# Mutating a minibinder against dynein axonemal heavy chain 6-like

Target, dynein axonemal heavy chain 6-like (possibly a single domain): MDINAERPKVRLLLDEVQVSIDELQNQAFQYKSFQKNFKVEVTKYEALEELSAEVKLKQLLWDSLEEWDALQAGWMECKFEELDPETLSAQVNKYAKCVNQLEKGLPPNSVVPRLKEHVEGMREKV

Starting binder: PPSNTDFEKLFELLNSTDDIDSEEKDEIVEIASEFLEIPDRSNSKSIKRIRAKFRSFNSSFSNS

Predicted structure:
Amino acid sequence: MDINAERPKVRLLLDEVQVSIDELQNQAFQYKSFQKNFKVEVTKYEALEELSAEVKLKQLLWDSLEEWDALQAGWMECKFEELDPETLSAQVNKYAKCVNQLEKGLPPNSVVPRLKEHVEGMREKV
Amino acid sequence: PPSNTDFEKLFELLNSTDDIDSEEKDEIVEIASEFLEIPDRSNSKSIKRIRAKFRSFNSSFSNS
């Protein structure tokens, strides 16, 4: 799979889906408001909330891929003595935590393991 | 399914003292409650469509 070739398609899909989720959440919010006003049982919309959480994780994944690629490119252009070890370690740890969150929250895929490999590889060099 | 405007009108009708007695108010609340559950079913269909789009796309990633 070519991540760079797929990135525009993924962004378009996620943007389209987010618009649809926003519309559904707004509708759910309005109906919950009416249910409260009529003093009847309020619908939970659990499936919608689960979908929203999954989409947020997918957005985080593709944002993290872009941000990591930019950070790594910046590090490769710097001389060794210009790198700040504490800043570099903090950045790497941020994305290591992000990878853990994505692994726990997303179904099996080929993208998270690739990001994990890159982050863990840099972590060992820091 | 009733729109948000329809529910606003029903709520305004409930607050009218000139046109509705207590039994009619209870009936309106019961009817509104039944219709307010319908969007959950409609949301389920929309959620299934969204998940199908992701399933097709995720399958492409998993097979690469």

Every structure and binding outcome here comes from prediction, and none has been measured.

## F11Y + N58F

The binder's F11 rests on target N37 and F38, and its N58 hydrogen-bonds to target K58. What happens when they become tyrosine and phenylalanine?

Computed binding goes down, and the starting design stays. The candidate cannot be placed reliably, but phenylalanine cannot keep that hydrogen bond, and tyrosine's hydroxyl may fit poorly.

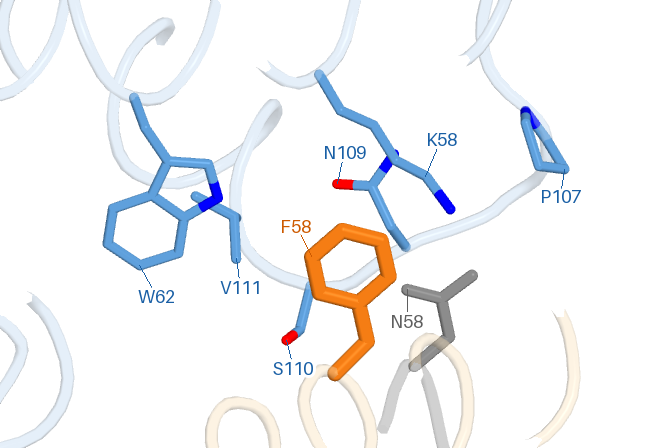
N58F near target K58, W62 and V111, with the old side chain gray, the new one orange and target residues blue. Only one of the repeated predictions is pictured each time, with dashes for its possible hydrogen bonds; the description keeps to bonds found in a majority of the models.

## N43I

Binder N43, in the second helix, touches target L24. How does isoleucine fare there?

It is predicted to bind better and becomes the best design so far. I43 keeps target L24 and adds A28, Y31 and Y45, a nonpolar patch that probably suits a hydrocarbon better than an amide. Meanwhile, binder L36 loses target F34, and binder D40 loosens from target T43.

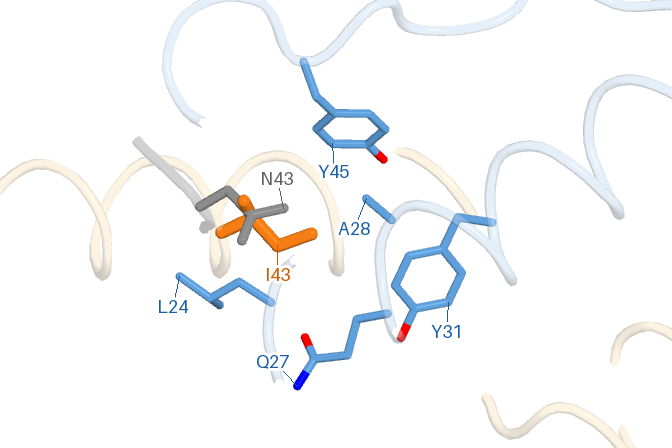
N43I among target L24, A28, Y31 and Y45.

## N4R

In the first helix, binder N4 hydrogen-bonds to target Q30 and lies against F34. What does arginine do in its place?

The mutation is predicted to be damaging and is dropped. No dependable structure emerges, though arginine may be too long to reproduce the short amide's hydrogen bond.

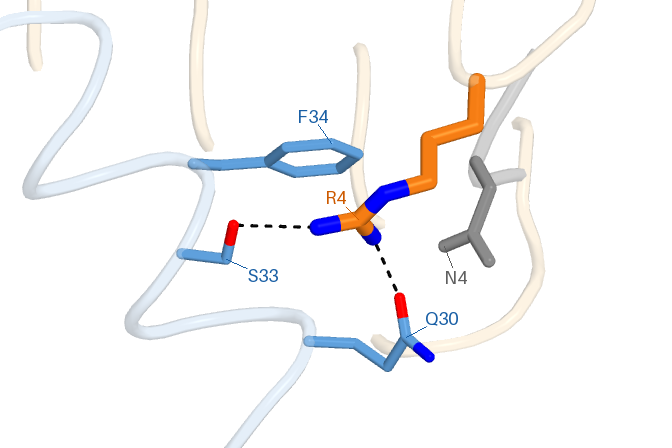
N4R beside target Q30, S33 and F34.

## L36V

Binder L36 sits against target Y31 and Q35. What follows from shortening it to valine?

A large predicted loss follows, so leucine stays. The new contacts are uncertain. Valine branches closer to the backbone and favors helices less, so both reach and helix stability may suffer.

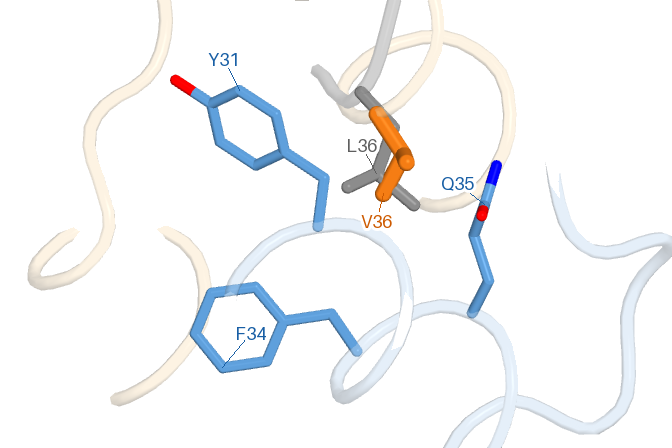
L36V beside target Y31, F34 and Q35.

## L10N + D40A + N58D

Binder L10 leans on target F38, while binder D40 grazes target T43 and Y45 and binder N58 now only brushes target K58. How do asparagine, alanine and aspartate compare?

This candidate is a poorer predicted binder and is set aside. Its position on the target is unresolved. A polar amide facing target F38 is a plausible cause, but no mutation is isolated.

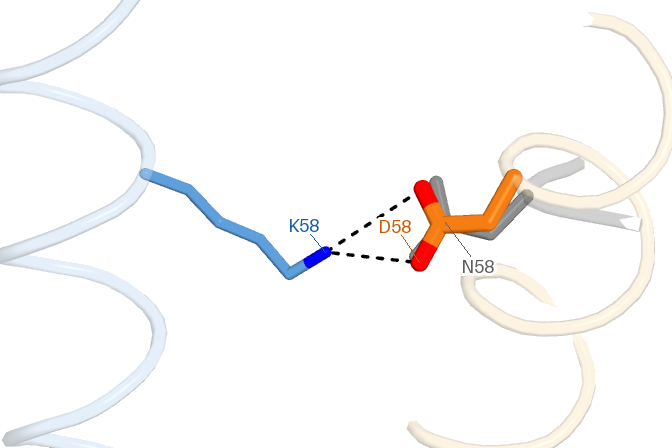
N58D next to target K58.

## E8F + L36V

Binder E8 skims target F34, and binder L36 meets target Y31 and Q35. What if phenylalanine at 8 accompanies valine at 36?

Computed binding falls steeply, and neither is kept. There is no trustworthy structure to inspect, but L36V alone causes a large loss, and the added ring evidently fails to rescue it.

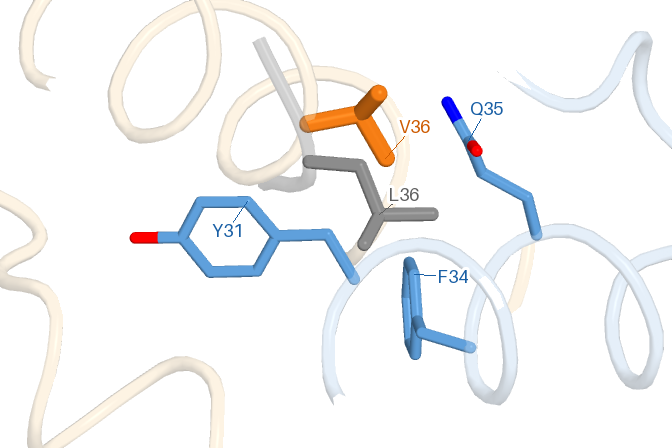
L36V with target Y31, F34 and Q35.

## F7A

The ring of binder F7 lies against target Y31 and F34. What is the effect of trimming it to alanine?

The candidate is predicted to bind far worse, so F7 remains. Although the complex is unresolved, a methyl group probably cannot cover the aromatic surface that the ring does.

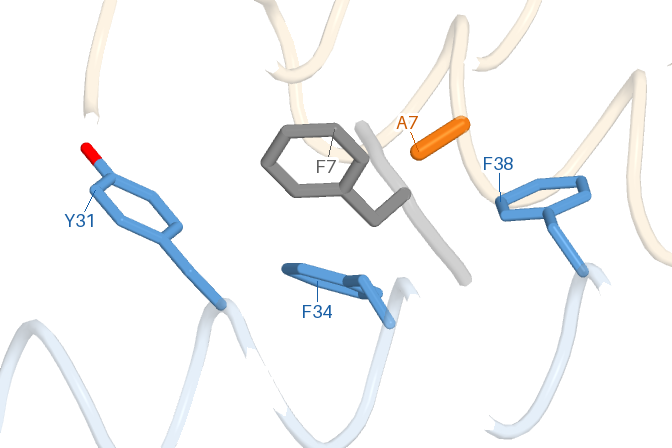
F7A facing target Y31, F34 and F38.

## F7V + F61Y

Binder F7 contacts target Y31 and F34, and binder F61, at the far end, contacts target M1, E6 and V111. How do valine and tyrosine perform?

They bring a predicted loss and are discarded. No reliable placement results. Valine, like alanine, may be too small to replace the ring at 7, though tyrosine could also contribute.

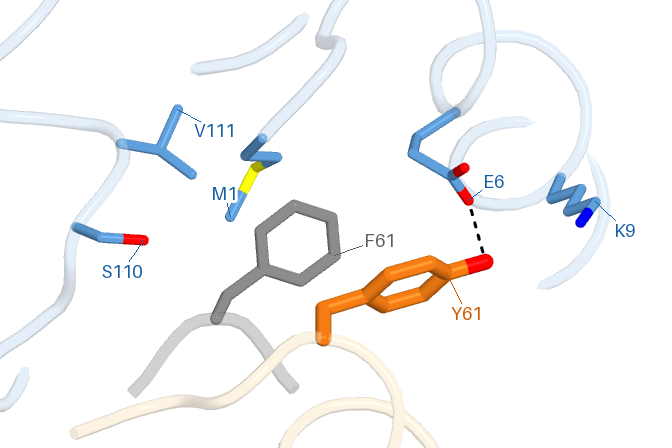
F61Y near target M1, E6 and V111.

## L10F + F54W + F61M

Binder F54 nestles among target L13, L14, V17, L51, V55 and K58. Binder L10 touches target F38, and binder F61 meets target M1, E6 and V111. What comes of enlarging 10 and 54 and putting methionine at 61?

Predicted binding drops sharply, leaving the best design so far unchanged. The contacts cannot be established. Tryptophan may overfill the groove between the target's helices, but the other mutations could share the blame.

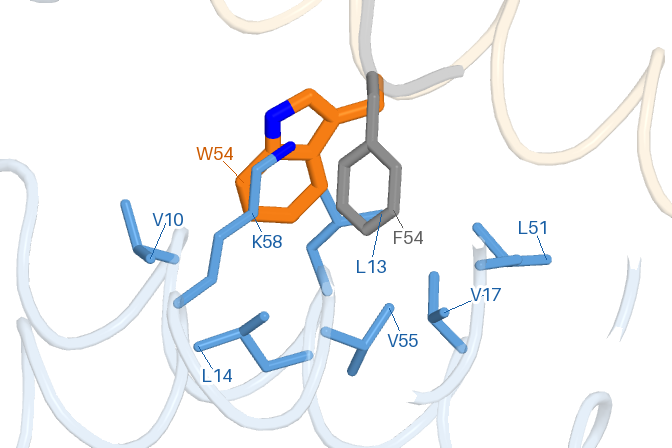
F54W among target L13, L14, V17, L51, V55 and K58.

## F54L + N58D + F61I

Binder F54 occupies that same groove, N58 brushes target K58, and binder F61 meets target M1, E6 and V111. What if both rings become smaller aliphatic groups and 58 turns acidic?

Computed binding goes up, and all three mutations carry forward. L54 touches target V17 and K58, and binder I61 retains target E6. Binder D58 forms a salt bridge with target K58, despite the like charge of target E54 nearby.

Elsewhere, binder L36 gains target F34, F38 and a backbone hydrogen bond to Q35, while binder L10 loses target F38 and binder P39 and I43 lose target Y31. The salt bridge may outweigh the lost packing, but its share cannot be separated.

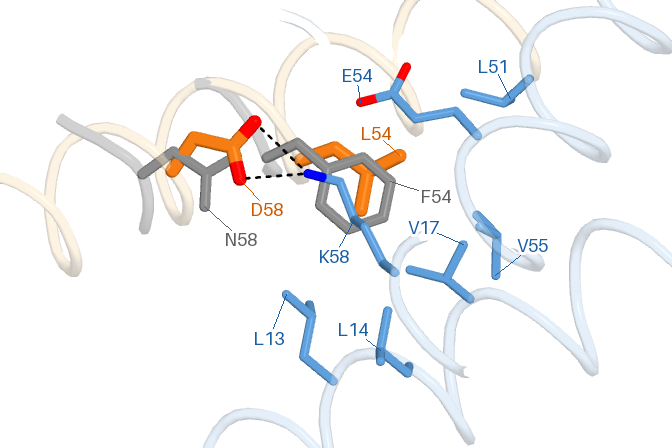
F54L + N58D near target V17, E54 and K58.

## L54R

Binder L54 now lies against target V17 and K58. How does arginine compare?

It is predicted to be severely damaging, and leucine is retained. The binding geometry is uncertain, but a positive charge probably fits badly in a greasy groove beside target K58.

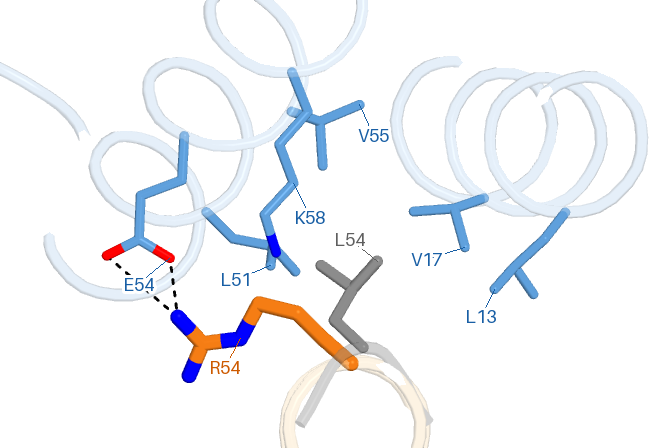
L54R among target V17, L51, E54 and K58.

## F11L + D40R

Binder F11 rests on target N37 and F38, and binder D40 now touches target Y31. What do leucine and arginine bring?

They bring a large predicted gain, making this the best design so far. L11 adds target F34 to N37 and F38, and binder R40 meets target T43. Binder F7 and L10 pick up target F38 and binder P39 regains target Y31, while binder L36 gives up its recent gains.

Leucine may let the first helix settle around the target's rings, and arginine may suit an acidic target better than aspartate. Either could be responsible.

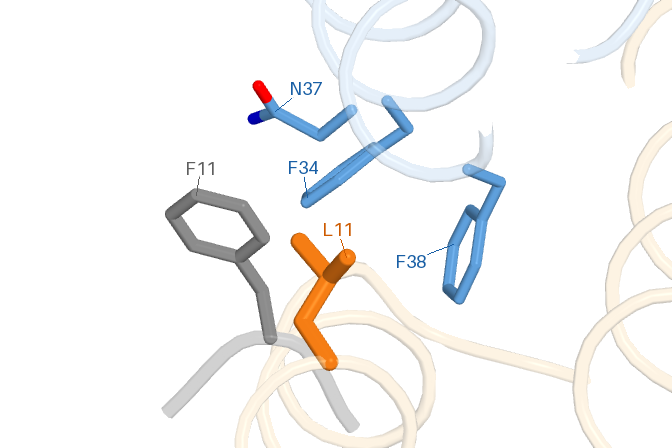
F11L against target F34, N37 and F38.

## L11W + R51Q

Binder L11 contacts target F34, N37 and F38. Binder R51 forms a salt bridge with target E50, hydrogen-bonds to the backbone of target A47 and touches target L51. How do tryptophan and glutamine fare?

The pair is predicted to bind worse and is not adopted. W11 misses target F34, binder F7 loses target F38, and binder Q51 only grazes target L51. Both the added bulk and the lost polar bonds may matter.

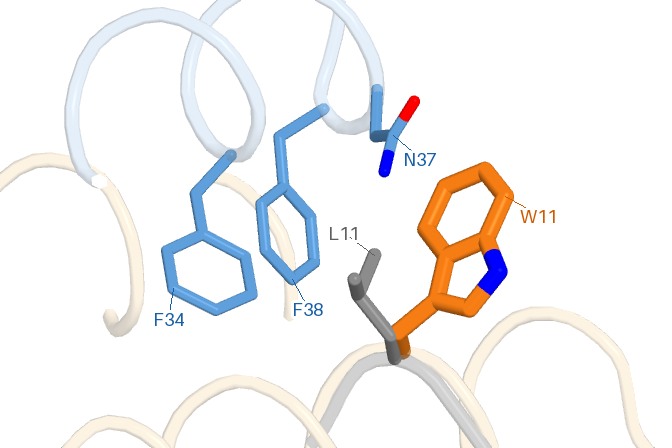
L11W against target F34, N37 and F38.

## I61L

Binder I61 now touches target M1. Does its isomer leucine make a difference?

The swap is predicted to be tolerated, with binding about level, so I61 stays. L61 reaches target E6 as well as M1, but this peripheral site seems indifferent to where the side chain branches.

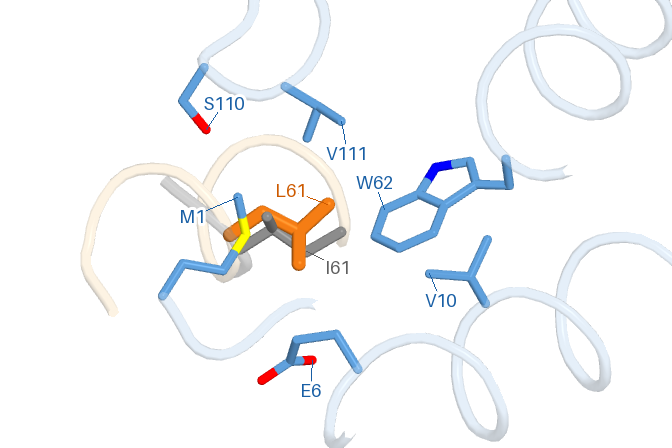
I61L near target M1, E6 and V10.

## N4R + I47L

Binder N4 bonds to target Q30 and touches F34, while binder I47 sits on target A47 and L48. What results from arginine and leucine here?

Computed binding declines, and both are dropped. R4 keeps target F34 but loses the hydrogen bond. Binder L47 adds target L24, yet binder R51 loses its salt bridge and F7 leaves target F38. N4R is unfavorable alone in an earlier design, so I47L need not be at fault.

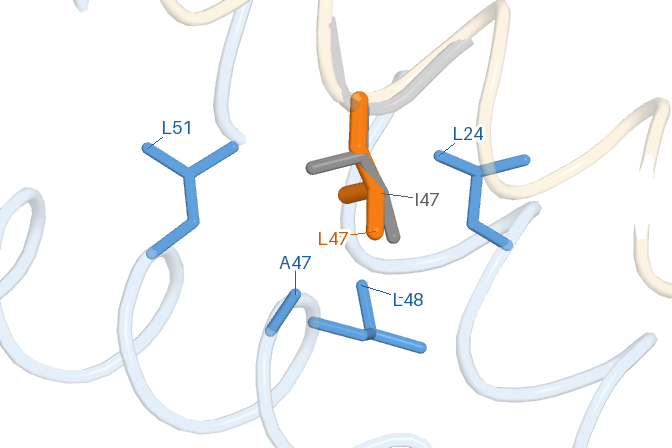
I47L among target L24, A47, L48 and L51.

## N4Q + L11Y + D58I

Binder N4 bonds to target Q30, binder L11 covers target F34, N37 and F38, and binder D58 pairs with target K58. What happens with glutamine, tyrosine and isoleucine?

The result is a much poorer predicted binder, which is rejected. Q4 preserves the hydrogen bond, but Y11 misses target F34, and binder I58 trades its salt bridge for contact with target N109. Binder R51's bridge also breaks. Lost charge pairing and a ring at 11 are likely contributors.

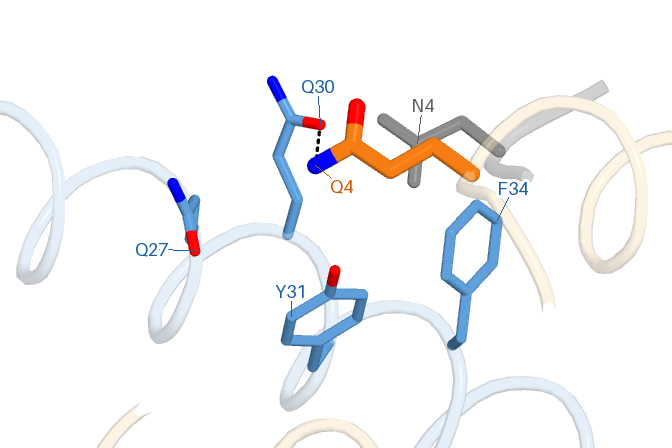
N4Q beside target Q27, Q30, Y31 and F34.

## L36V in a new background

In the best design so far, binder L36 contacts target Y31 and Q35. How does valine behave now that other positions have changed?

Once more the predicted loss is large, and leucine stays. V36 touches target F34 and Q35 but leaves Y31. Binder N4 loses its hydrogen bond, and binder E8 and L11 lose target F34. Despite new contacts elsewhere, this suggests that leucine helps seat the first helix.

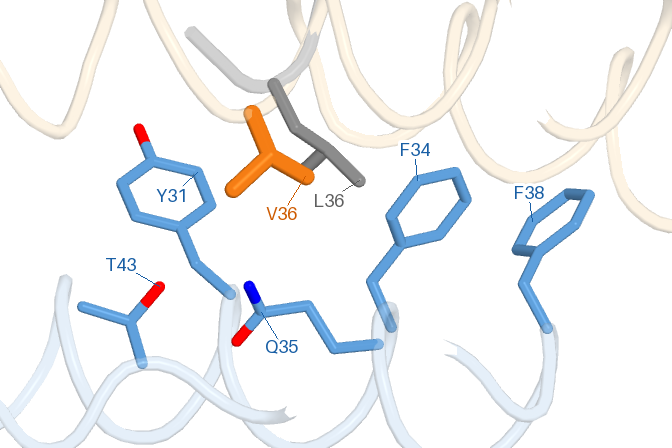
L36V near target Y31, F34, Q35 and F38.

## I47F + R51T + L54V

Binder I47 sits on target A47 and L48, binder R51 engages target A47, E50 and L51, and binder L54 now only skims its groove. What do phenylalanine, threonine and valine do?

Together they are predicted to bind worse, and none is kept. F47 adds target L51, and binder V54 meets target V17, L51 and K58. Binder T51, however, makes neither of arginine's polar bonds, and the extra packing may not repay that cost.

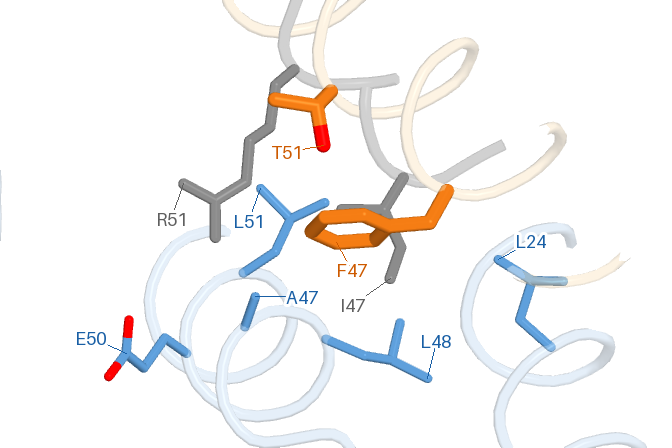
I47F + R51T near target A47, L48, E50 and L51.

## N43I + F54L + N58D + F61I + F11L + D40R

The overall best design, predicted to bind far better than the start: PPSNTDFEKLLELLNSTDDIDSEEKDEIVEIASEFLEIPRRSISKSIKRIRAKLRSFDSSISNS

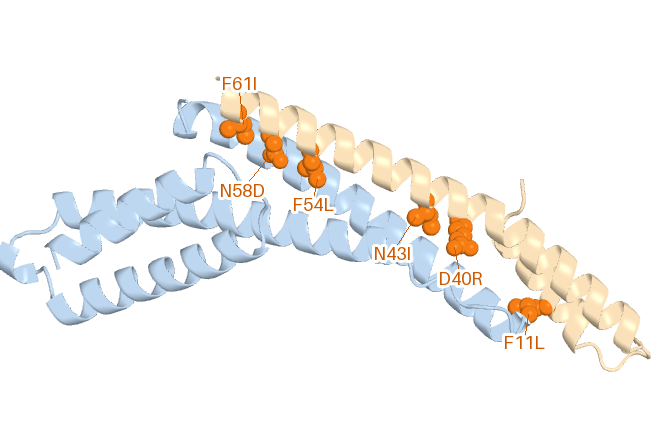
The final complex, with the target pale blue, the binder pale orange and side chains that differ from the start as orange spheres.

## What this target wants from a binder

The predictions favor hydrophobic cover for target Y31, F34 and F38: on the binder, a ring at 7 and leucines at 10, 11 and 36. They also favor isoleucine at binder 43, against target L24, A28, Y31 and Y45. Single mutations support the choices at 7, 36 and 43. At binder 54 and 61, medium aliphatic side chains appear sufficient.

The favored polar pairs are binder N4 with target Q30, binder R51 with target E50, and binder D58 with target K58. Evidence for R51 and D58, as for L11 and R40, comes only from combined mutations.

The predictions argue against shrinking binder 7 or 36 and against arginine at 4 or 54. More tentatively, they disfavor rings at 11, tryptophan at 54 and uncharged residues at 51 or 58.